Nanobody substitutions against a Bacillaceae helix-turn-helix protein

The target was a helix-turn-helix domain-containing protein from Bacillaceae, or possibly one domain of it: MNNKDREIEYHTSNALNLTNDLINNLNHDPKRKIAIAIKNAMHSHDLSIRKLADKIEDTSHPQIIRITNRSNYNIDTLIKVLNALNLEIEIKPKI

The starting nanobody, numbered sequentially rather than by an antibody scheme, was: DVQLQASGGGSVQAGGSLRLSCVASQNIFRNSLSGWYRQVPGSQRERVALIGNVLTDNAGSVEGRFTISRDNAKNSIYLQMNNLKPEDSAVYYCRAVARSDYWGQGTQVTVSS

Predicted structure:
């Protein structure tokens, strides 16, 4: 395998790896999955963030925004929001 | 596989009351976020009230005139509708959201002035 063939194979492999890494990061981002599930549940029930915060004990509008924006947030706050929306998290081994 | 049966609709004069019932074929309401929606022909369904283990809420459009309740022993939710207005006339649907999204067939409410 000459240098040109090796260089072409190397560049092609790197491009495929970079694309696969981007896809895997999107598929393995738990904060993205959590934010989407919460937004979808709120939309399905026609609930605003403000209405939801008003109905959950010790939970504020900014705390819920941190979850939907995938910022840093308290897991206890997440659990309260999930319970209010009748959602749960399933933890399973990776394949 | 879960069936919801809505009932209790009818005709009433403005200012009157009605109580809607929704009976499930299985014990679904205990672990669901459930509620009532209404629809006028040509419009999208509007959320009226929700009830779950944590959340109980009414839409602002009903101005506190409606009360949702649940009886797990009877596999039922209810909507008590007081001080009815002509704009409350619609088909009312019950819903239960658990692992699946279940809807009742609807019950007509007609409020005459």
């Amino acid at each position: 395998m000459n240098n040109k063939d090796r260089e072409i194979e190397y560049h092609t492999s790197n491009a495929l790896n970079l694309t696969n890494d981007l896809i895997n990061n999107l598929n393995h981002d738990p904060k993205r999955k959590i934010a989407i599930a919460i937004k979808n549940a709120m939309h399905s029930h026609d609930l605003s963030i403000r209405k939801l915060a008003d109905k959950i004990e010790d939970t504020s509008h900014p705390q819920i925004i941190r979850i939907t924006n995938r910022s840093n947030y308290n897991i206890d706050t997440l659990i309260k929001v999930l319970n209010a929306l009748n959602l749960e998290i399933e933890i399973k081994p990776k394949i | 596989d879960v069936q919801l049966q809505a009932s209790g609709g009818g005709s009433v004069q403005a200012g009157g009351s009605l109580r809607l019932s929704c009976v499930a074929s299985q014990n679904i309401f205990r672990n669901s976020l459930s509620g009532w929606y209404r629809q006028v022909p040509g419009s999208q369904r509007e959320r009226v009230a929700l009830i779950g283990n944590v959340l109980t809420d009414n839409a602002g459009s009903v101005e506190g005139r409606f009360t949702i309740s649940r009886d797990n022993a009877k596999n039922s939710i209810y909507l008590q509708m007081n001080n009815l207005k002509p704009e409350d006339s619609a088909v009312y649907y019950c819903r239960a959201v658990a692992r699946s999204d279940y809807w009742g067939q609807g019950t007509q409410v007609t409020v005459s002035s």

All structures, and every gain or loss in binding, came from computation and were never checked by experiment.

The first candidate put aspartate in place of the binder's Thr56, asparagine in place of Asp57 and lysine in place of Arg95. It was a far poorer predicted binder than its parent, the starting design. In CDR2, Asp57 had formed salt bridges with the target's Lys51 and Lys55, while Thr56 only grazed Lys55. In CDR3, Arg95 had hydrogen-bonded to the backbone and side chain of target Ser44. Asparagine lacks aspartate's charge, and lysine lacks arginine's broad fan of hydrogen-bond donors, so either could have mattered. The candidate could not be placed reliably on the target, and the parent was kept.

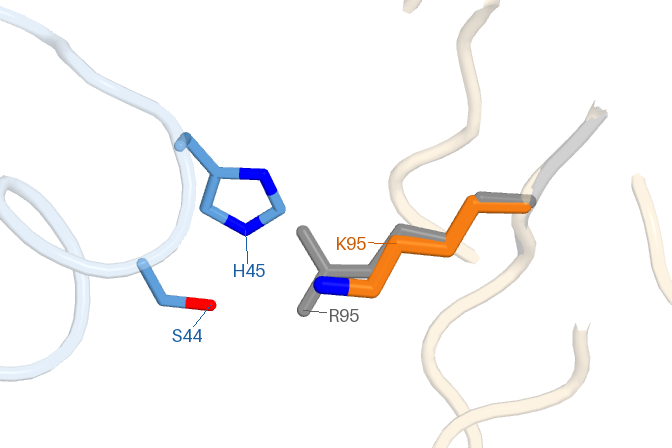
Lysine in place of Arg95 near target Ser44 and His45, overlaid on the parent's pose, with the old side chain gray, the new one orange and target residues blue. These views use one predicted model apiece and draw its polar contacts as dashes; a bond that most other predictions lack is treated as absent in the text.

Next came serine in place of Asn58, again with lysine in place of Arg95. The pair was predicted to diminish binding and was dropped. Asn58 had only brushed target Lys51, so disturbing the arginine's bonds to target Ser44 seemed the likelier cause, although there was no dependable model of the new contacts.

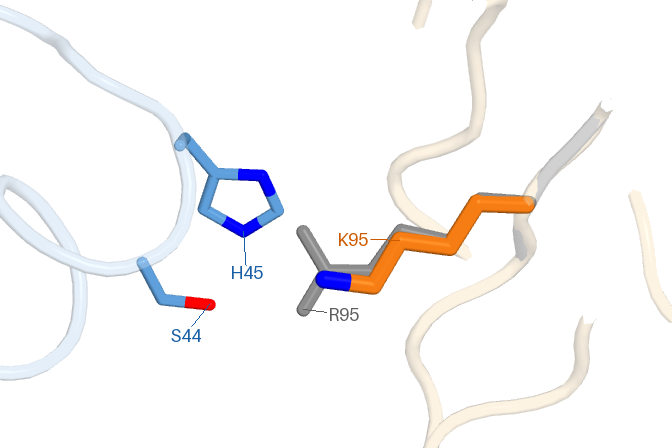
Lysine in place of Arg95, set on the parent's pose beside target Ser44 and His45.

Isoleucine in place of Leu55, together with glutamine in place of Val97, was predicted to boost binding. The binder's Leu55 had rested against the target's Lys55, and isoleucine kept that contact while also reaching target Ala84. Gln97, like the valine, lay against target His45 and made a backbone hydrogen bond to Asn86. Elsewhere, binder Tyr37 gained a hydrogen bond to the backbone of target Ser44, Thr56 gained a backbone bond to target Lys55, and Asp57 settled against target Leu47. Isoleucine branches closer to the backbone than leucine and may have fitted this helical surface better, though the two substitutions were not separated. This candidate became the parent.

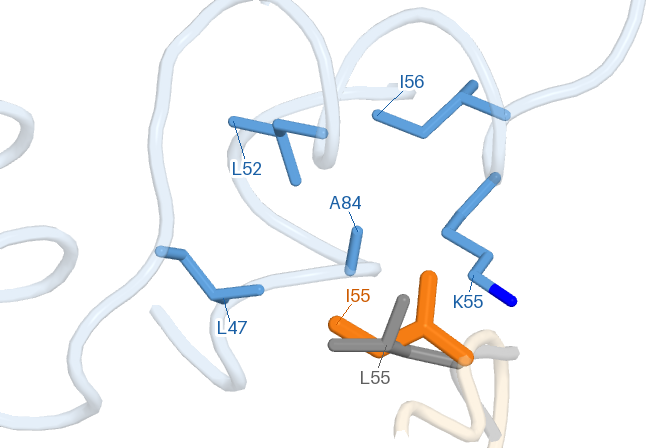
Isoleucine in place of binder Leu55, with target residues including Leu47, Lys55 and Ala84.

The fourth candidate had alanine in place of Val54 and leucine in place of Ile55, and was expected to reduce affinity sharply. Val54 had covered target Asn83 and Ala84, and Ile55 had touched target Lys55 and Ala84. No credible pose emerged, but shrinking one side chain and reshaping its neighbour plausibly loosened the fit around Ala84. Neither substitution was kept.

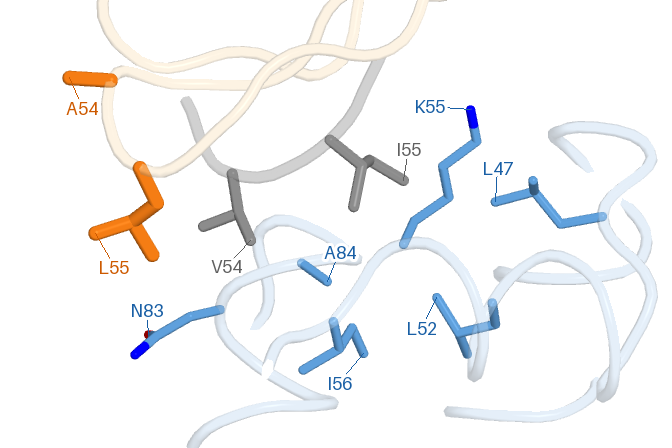
Leucine in place of Ile55 and alanine in place of Val54, on the parent's pose near target Lys55, Asn83 and Ala84.

With aspartate in place of Ser32 and leucine in place of Ile55, the nanobody was a much poorer predicted binder, so the parent stayed. Ser32, in CDR1, had made only glancing contact with target Asn86. A charge there may have been hard to accommodate, and leucine may have given up the contact with target Ala84. With the candidate's position uncertain, both ideas remained guesses.

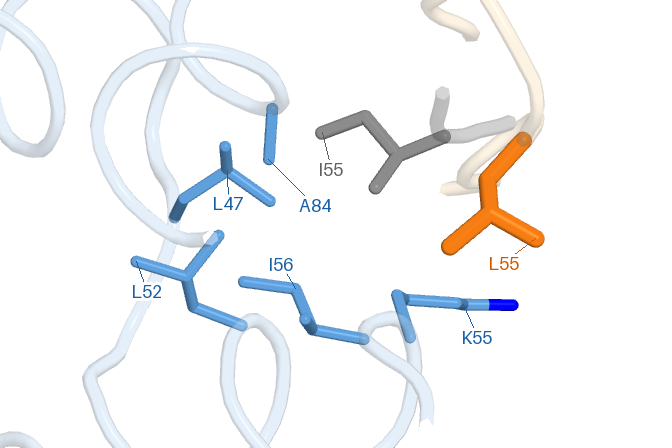
Leucine in place of Ile55, overlaid on the parent's pose by target Leu47, Lys55 and Ala84.

Phenylalanine in place of Asp57 and asparagine in place of Arg95 were predicted to diminish binding greatly, and were discarded. In this parent, Asp57 lay against target Leu47 and paired with Lys51 and Lys55, while Arg95 hydrogen-bonded to target Ser44 and His45. The new contacts could not be established, but an aromatic ring cannot form a salt bridge, and asparagine was probably too short to stand in for arginine.

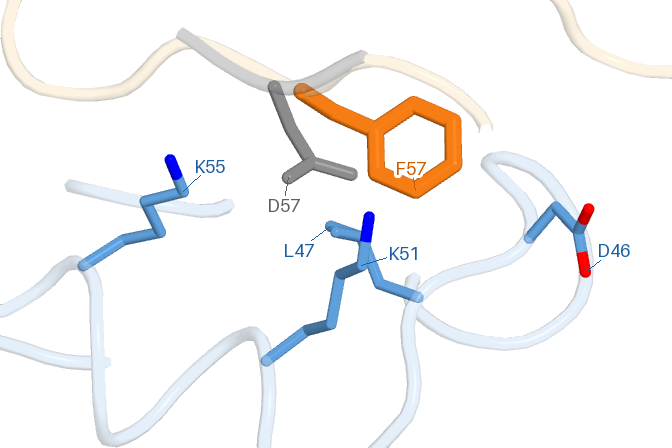
Phenylalanine in place of Asp57, on the parent's pose among target Asp46, Leu47, Lys51 and Lys55.

The seventh candidate combined methionine in place of Leu33, aspartate in place of Asn53 and tyrosine in place of Asn58. Together they were expected to enhance affinity. Leu33 had packed against target His45 and Leu85, and the longer, more flexible methionine extended that contact to Asn86. Asn53 had had no consistent partner, whereas Asp53 nestled against target Asn86 and hydrogen-bonded to it through backbone and side chain. Tyr58 simply retained the asparagine's backbone bond to target Lys51. Some hydrogen bonds disappeared: those from binder Tyr37 to target Ser44, from Arg95 to target His45, and the backbone bond from Gln97 to target Asn86. A closer hold on the Asn86 loop by Met33 and Asp53 may have outweighed those losses. All three substitutions were carried forward.

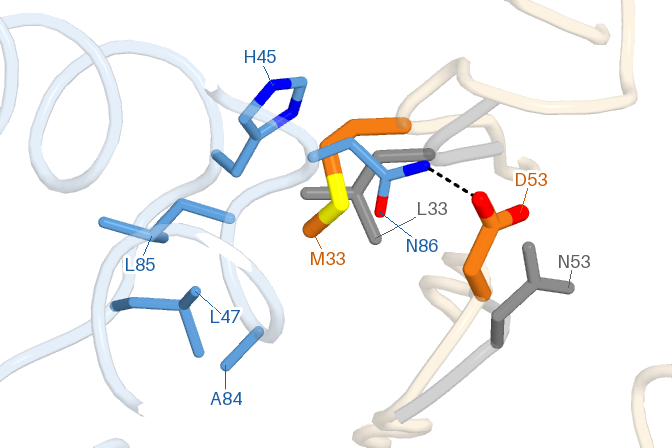
Methionine in place of Leu33 and aspartate in place of Asn53, with target His45, Leu85 and Asn86.

Alanine in place of Ser32 and threonine in place of Val54 made a better predicted binder. Where serine had hardly met target Asn86, Ala32 formed a backbone hydrogen bond to it. Threonine, similar to valine in shape but more polar, only skimmed target Asn83 and Ala84, where valine had sat snugly. Alanine may have helped CDR1 present its backbone to the target, while the contacts offered no clear benefit from threonine. The candidate became the new parent.

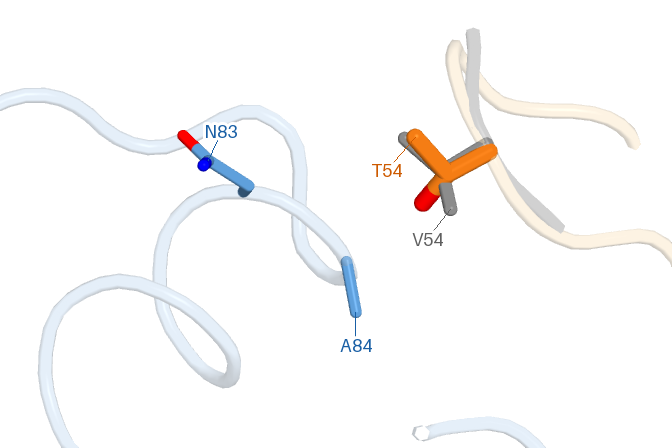
Threonine in place of Val54 near target Asn83 and Ala84, with the earlier binder overlaid on the new pose.

Then came proline in place of Met33 and serine in place of Asp57, a pair expected to reduce affinity severely. Met33 had spanned target His45, Leu85 and Asn86. Proline lacks that reach and constrains the backbone, and serine offers no charge to the target lysines that Asp57 had engaged. Both patches may have suffered, though no trustworthy complex was obtained. The parent was unchanged.

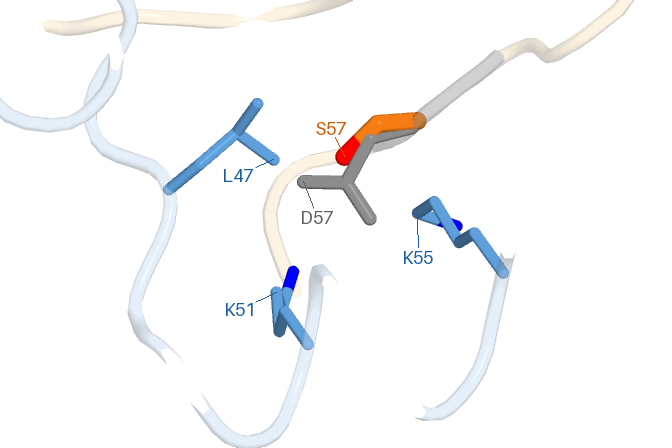
Serine in place of Asp57, set on the parent's pose beside target Leu47, Lys51 and Lys55.

The tenth candidate carried phenylalanine in place of Met33, leucine in place of Ile55 and asparagine in place of Tyr58. It was a far poorer predicted binder and was set aside, its pose unresolved. A rigid ring might have crowded methionine's spot by target His45 and Leu85, and leucine might have lost touch with target Ala84. Position 58 was a weaker suspect, since both residues had previously supported the backbone bond to target Lys51.

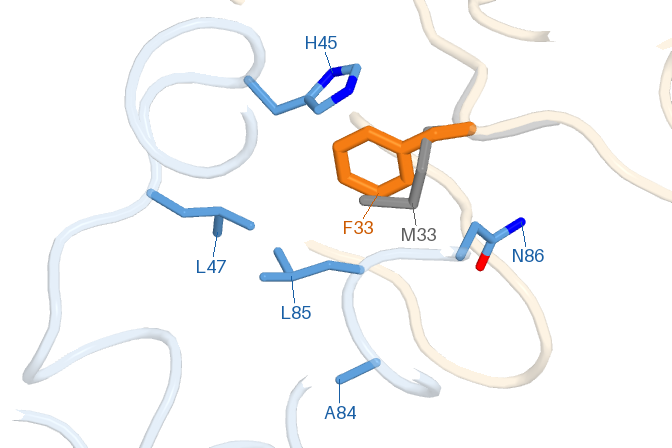
Phenylalanine in place of Met33, on the parent's pose near target His45, Leu85 and Asn86.

Putting proline in place of Ile55 and isoleucine in place of Asp57 was predicted to diminish binding steeply, and the parent stood. The old residues had together contacted target Leu47, Lys51, Lys55 and Ala84. The new arrangement was too uncertain to read, but proline could have distorted CDR2, and isoleucine would have offered only hydrocarbon to the lysines' positive charges.

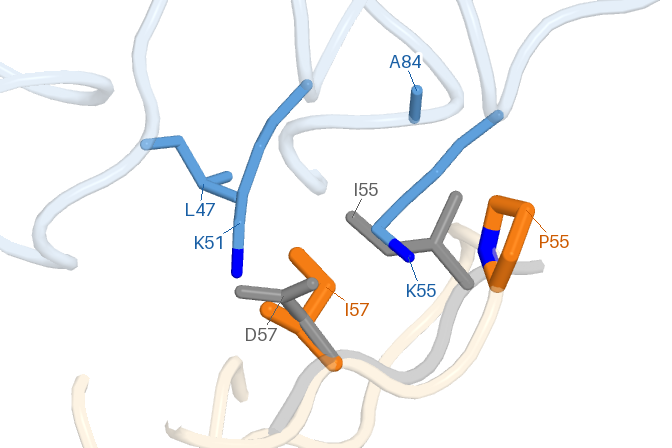
Isoleucine in place of Asp57 and proline in place of Ile55, on the parent's pose by target Leu47, Lys51, Lys55 and Ala84.

Isoleucine in place of Leu50 and phenylalanine in place of Ile55 gave a much poorer predicted binder. Leu50 had leaned on target His45 and Leu47, but isoleucine reached only Leu47. Phe55 kept the contacts with target Lys55 and Ala84 and added Leu47. However, the nanobody shifted, and target Asn86 lost its backbone hydrogen bonds with binder Ala32 and Asp53, along with its packing against Met33. Extra contact in one spot apparently did not repay a looser grip on that loop, and the parent was retained.

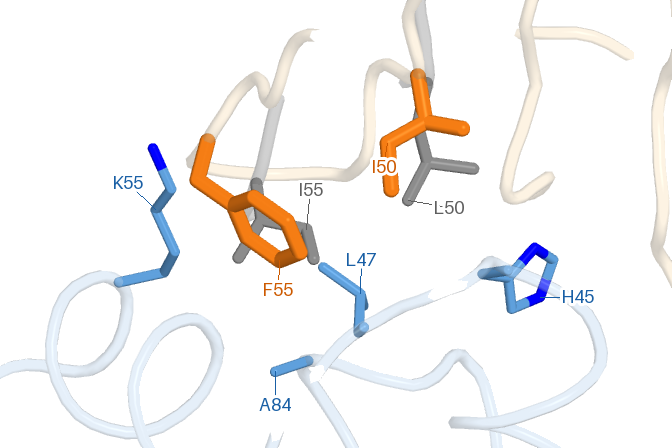
Phenylalanine in place of Ile55 and isoleucine in place of Leu50, with target His45, Leu47, Lys55 and Ala84.

Another candidate brought isoleucine in place of Met33, alanine in place of Thr54 and asparagine in place of Asp57. These were expected to reduce affinity substantially and went no further. No convincing pose was found. Because Thr54 had touched the target so lightly, suspicion fell more on the missing charge opposite target Lys51 and Lys55, or on isoleucine's shorter reach toward target Asn86.

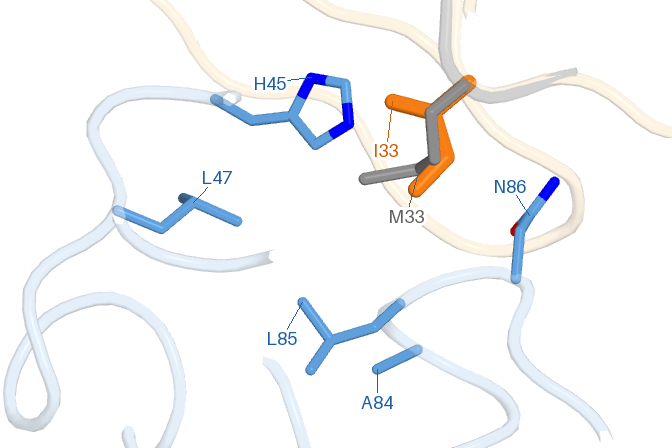
Isoleucine in place of Met33, overlaid on the parent's pose beside target His45, Leu85 and Asn86.

Tyrosine in place of Ala32, leucine in place of Met33 and tyrosine in place of Asp57 were predicted to diminish binding heavily, leaving the parent in place. Leucine had been accommodated at position 33 before, which pointed tentatively to the tyrosines. One added bulk where Ala32 had bonded to target Asn86, and the other removed the charge that had paired with the target's lysines. Where the rings would actually sit remained unclear.

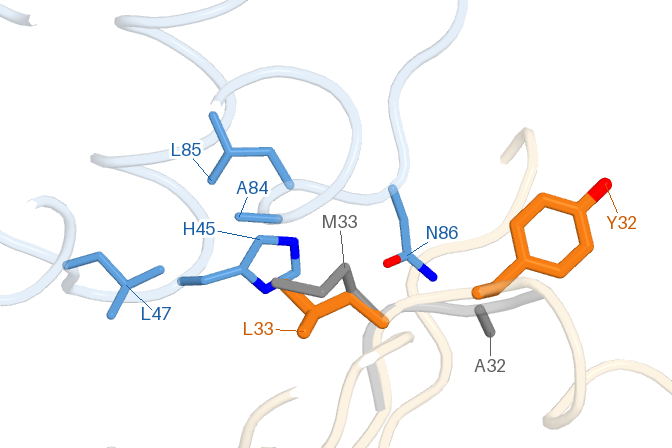
Leucine in place of Met33 and tyrosine in place of Ala32, on the parent's pose near target His45, Leu85 and Asn86.

The fifteenth candidate, with serine in place of Asp53, valine in place of Ile55 and asparagine in place of Asp57, was a far poorer predicted binder and was not adopted. It yielded no reliable geometry, but each modest change threatened a contact: Asp53's hold on target Asn86, Ile55's packing against target Lys55 and Ala84, and Asp57's salt bridges.

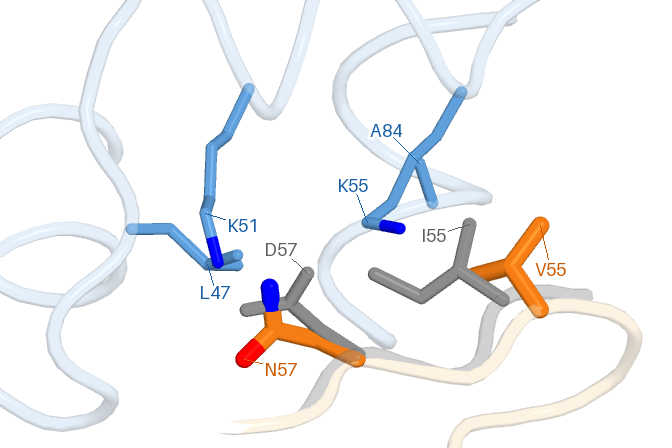
Asparagine in place of Asp57 and valine in place of Ile55, on the parent's pose by target Lys51, Lys55 and Ala84.

Aspartate in place of Thr56, paired with threonine in place of Arg95, was expected to reduce affinity greatly, so the parent remained. Thr56 had made a backbone hydrogen bond to target Lys55, which an acidic side chain would not necessarily improve. Threonine at 95 probably could not span the distance to target Ser44 as arginine had, though the complex was too uncertain to show this.

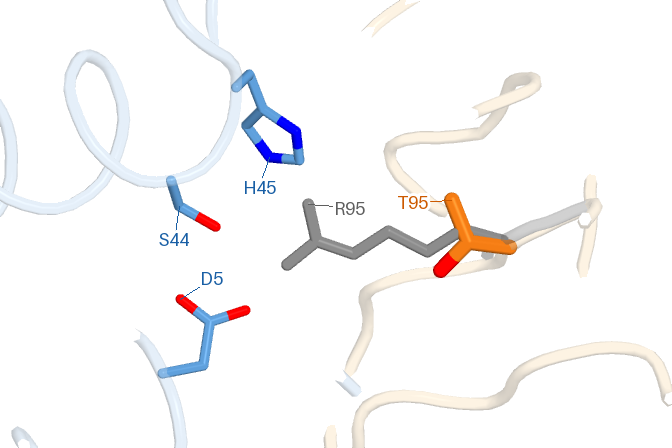
Threonine in place of Arg95, set on the parent's pose with target Asp5, Ser44 and His45.

Histidine in place of Gly52, arginine in place of Thr54 and proline in place of Asp57 were predicted to diminish binding drastically, and none was kept. Gly52 had just brushed target Asn86, as Thr54 had brushed target Asn83 and Ala84. There was no firm pose to inspect, but larger side chains may have lacked room there, while proline would have stiffened CDR2 and abolished Asp57's salt bridges.

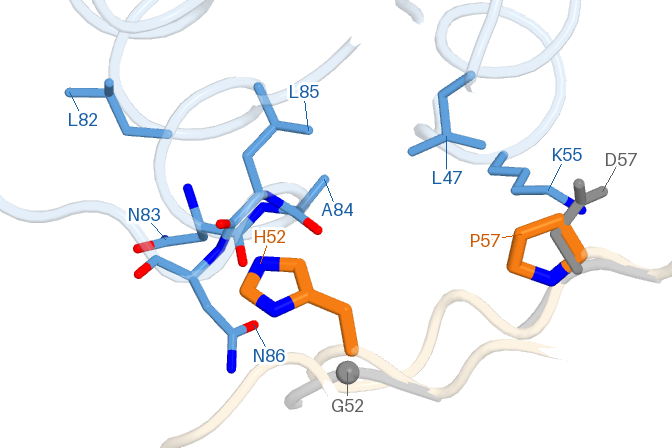
Proline in place of Asp57 and histidine in place of Gly52, on the parent's pose near target Leu47, Lys55, Ala84 and Asn86.

The best design overall was therefore the eighth candidate, which differed from the start by Ala32, Met33, Asp53, Thr54, Ile55, Tyr58 and Gln97. It was a far better predicted binder than the starting nanobody, with an interface modelled at moderate confidence. Its sequence was: DVQLQASGGGSVQAGGSLRLSCVASQNIFRNAMSGWYRQVPGSQRERVALIGDTITDYAGSVEGRFTISRDNAKNSIYLQMNNLKPEDSAVYYCRAQARSDYWGQGTQVTVSS

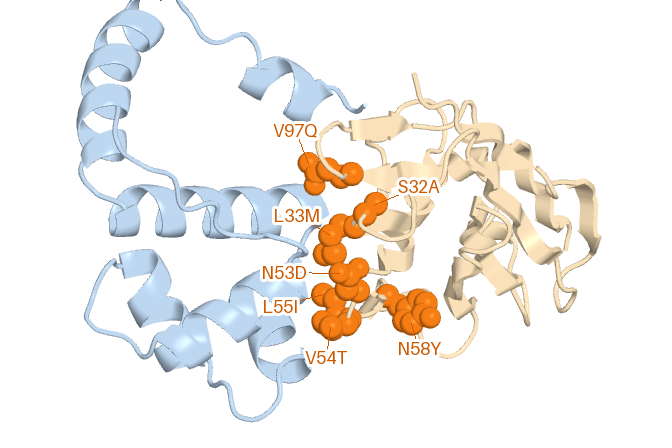
The whole final complex, with the target pale blue, the binder pale orange and the side chains that differ from the start as orange spheres.

What did this target want from a binder? Every candidate changed several residues, so the lessons for single positions remained inferences. The predictions favored a negative charge at binder position 57, facing target Lys51 and Lys55, and a long hydrogen-bond donor, arginine, at 95, reaching target Ser44. Every candidate that replaced either fared worse. They also favored surrounding target Asn86 with backbone hydrogen bonds from binder Asn31 and a small Ala32, the flexible side chain of Met33, and an aspartate at 53.

Between those polar anchors, the predictions favored medium-sized nonpolar side chains: Met33 against target His45 and Leu85, Leu50 against target His45 and Leu47, and Ile55 against target Lys55 and Ala84. Supporting hydrogen bonds ran from the binder's framework Arg47 to the backbone of target His45 and Asp46, from Gln97 to target His45, and from the backbone at Thr56 and Tyr58 to the target's lysines. The combinations to avoid, by these predictions, were those that removed Asp57 or Arg95, exchanged Ile55 even for a close relative, put proline into the contacting loops, or brought bulky rings to binder positions 32, 33, 52 or 55.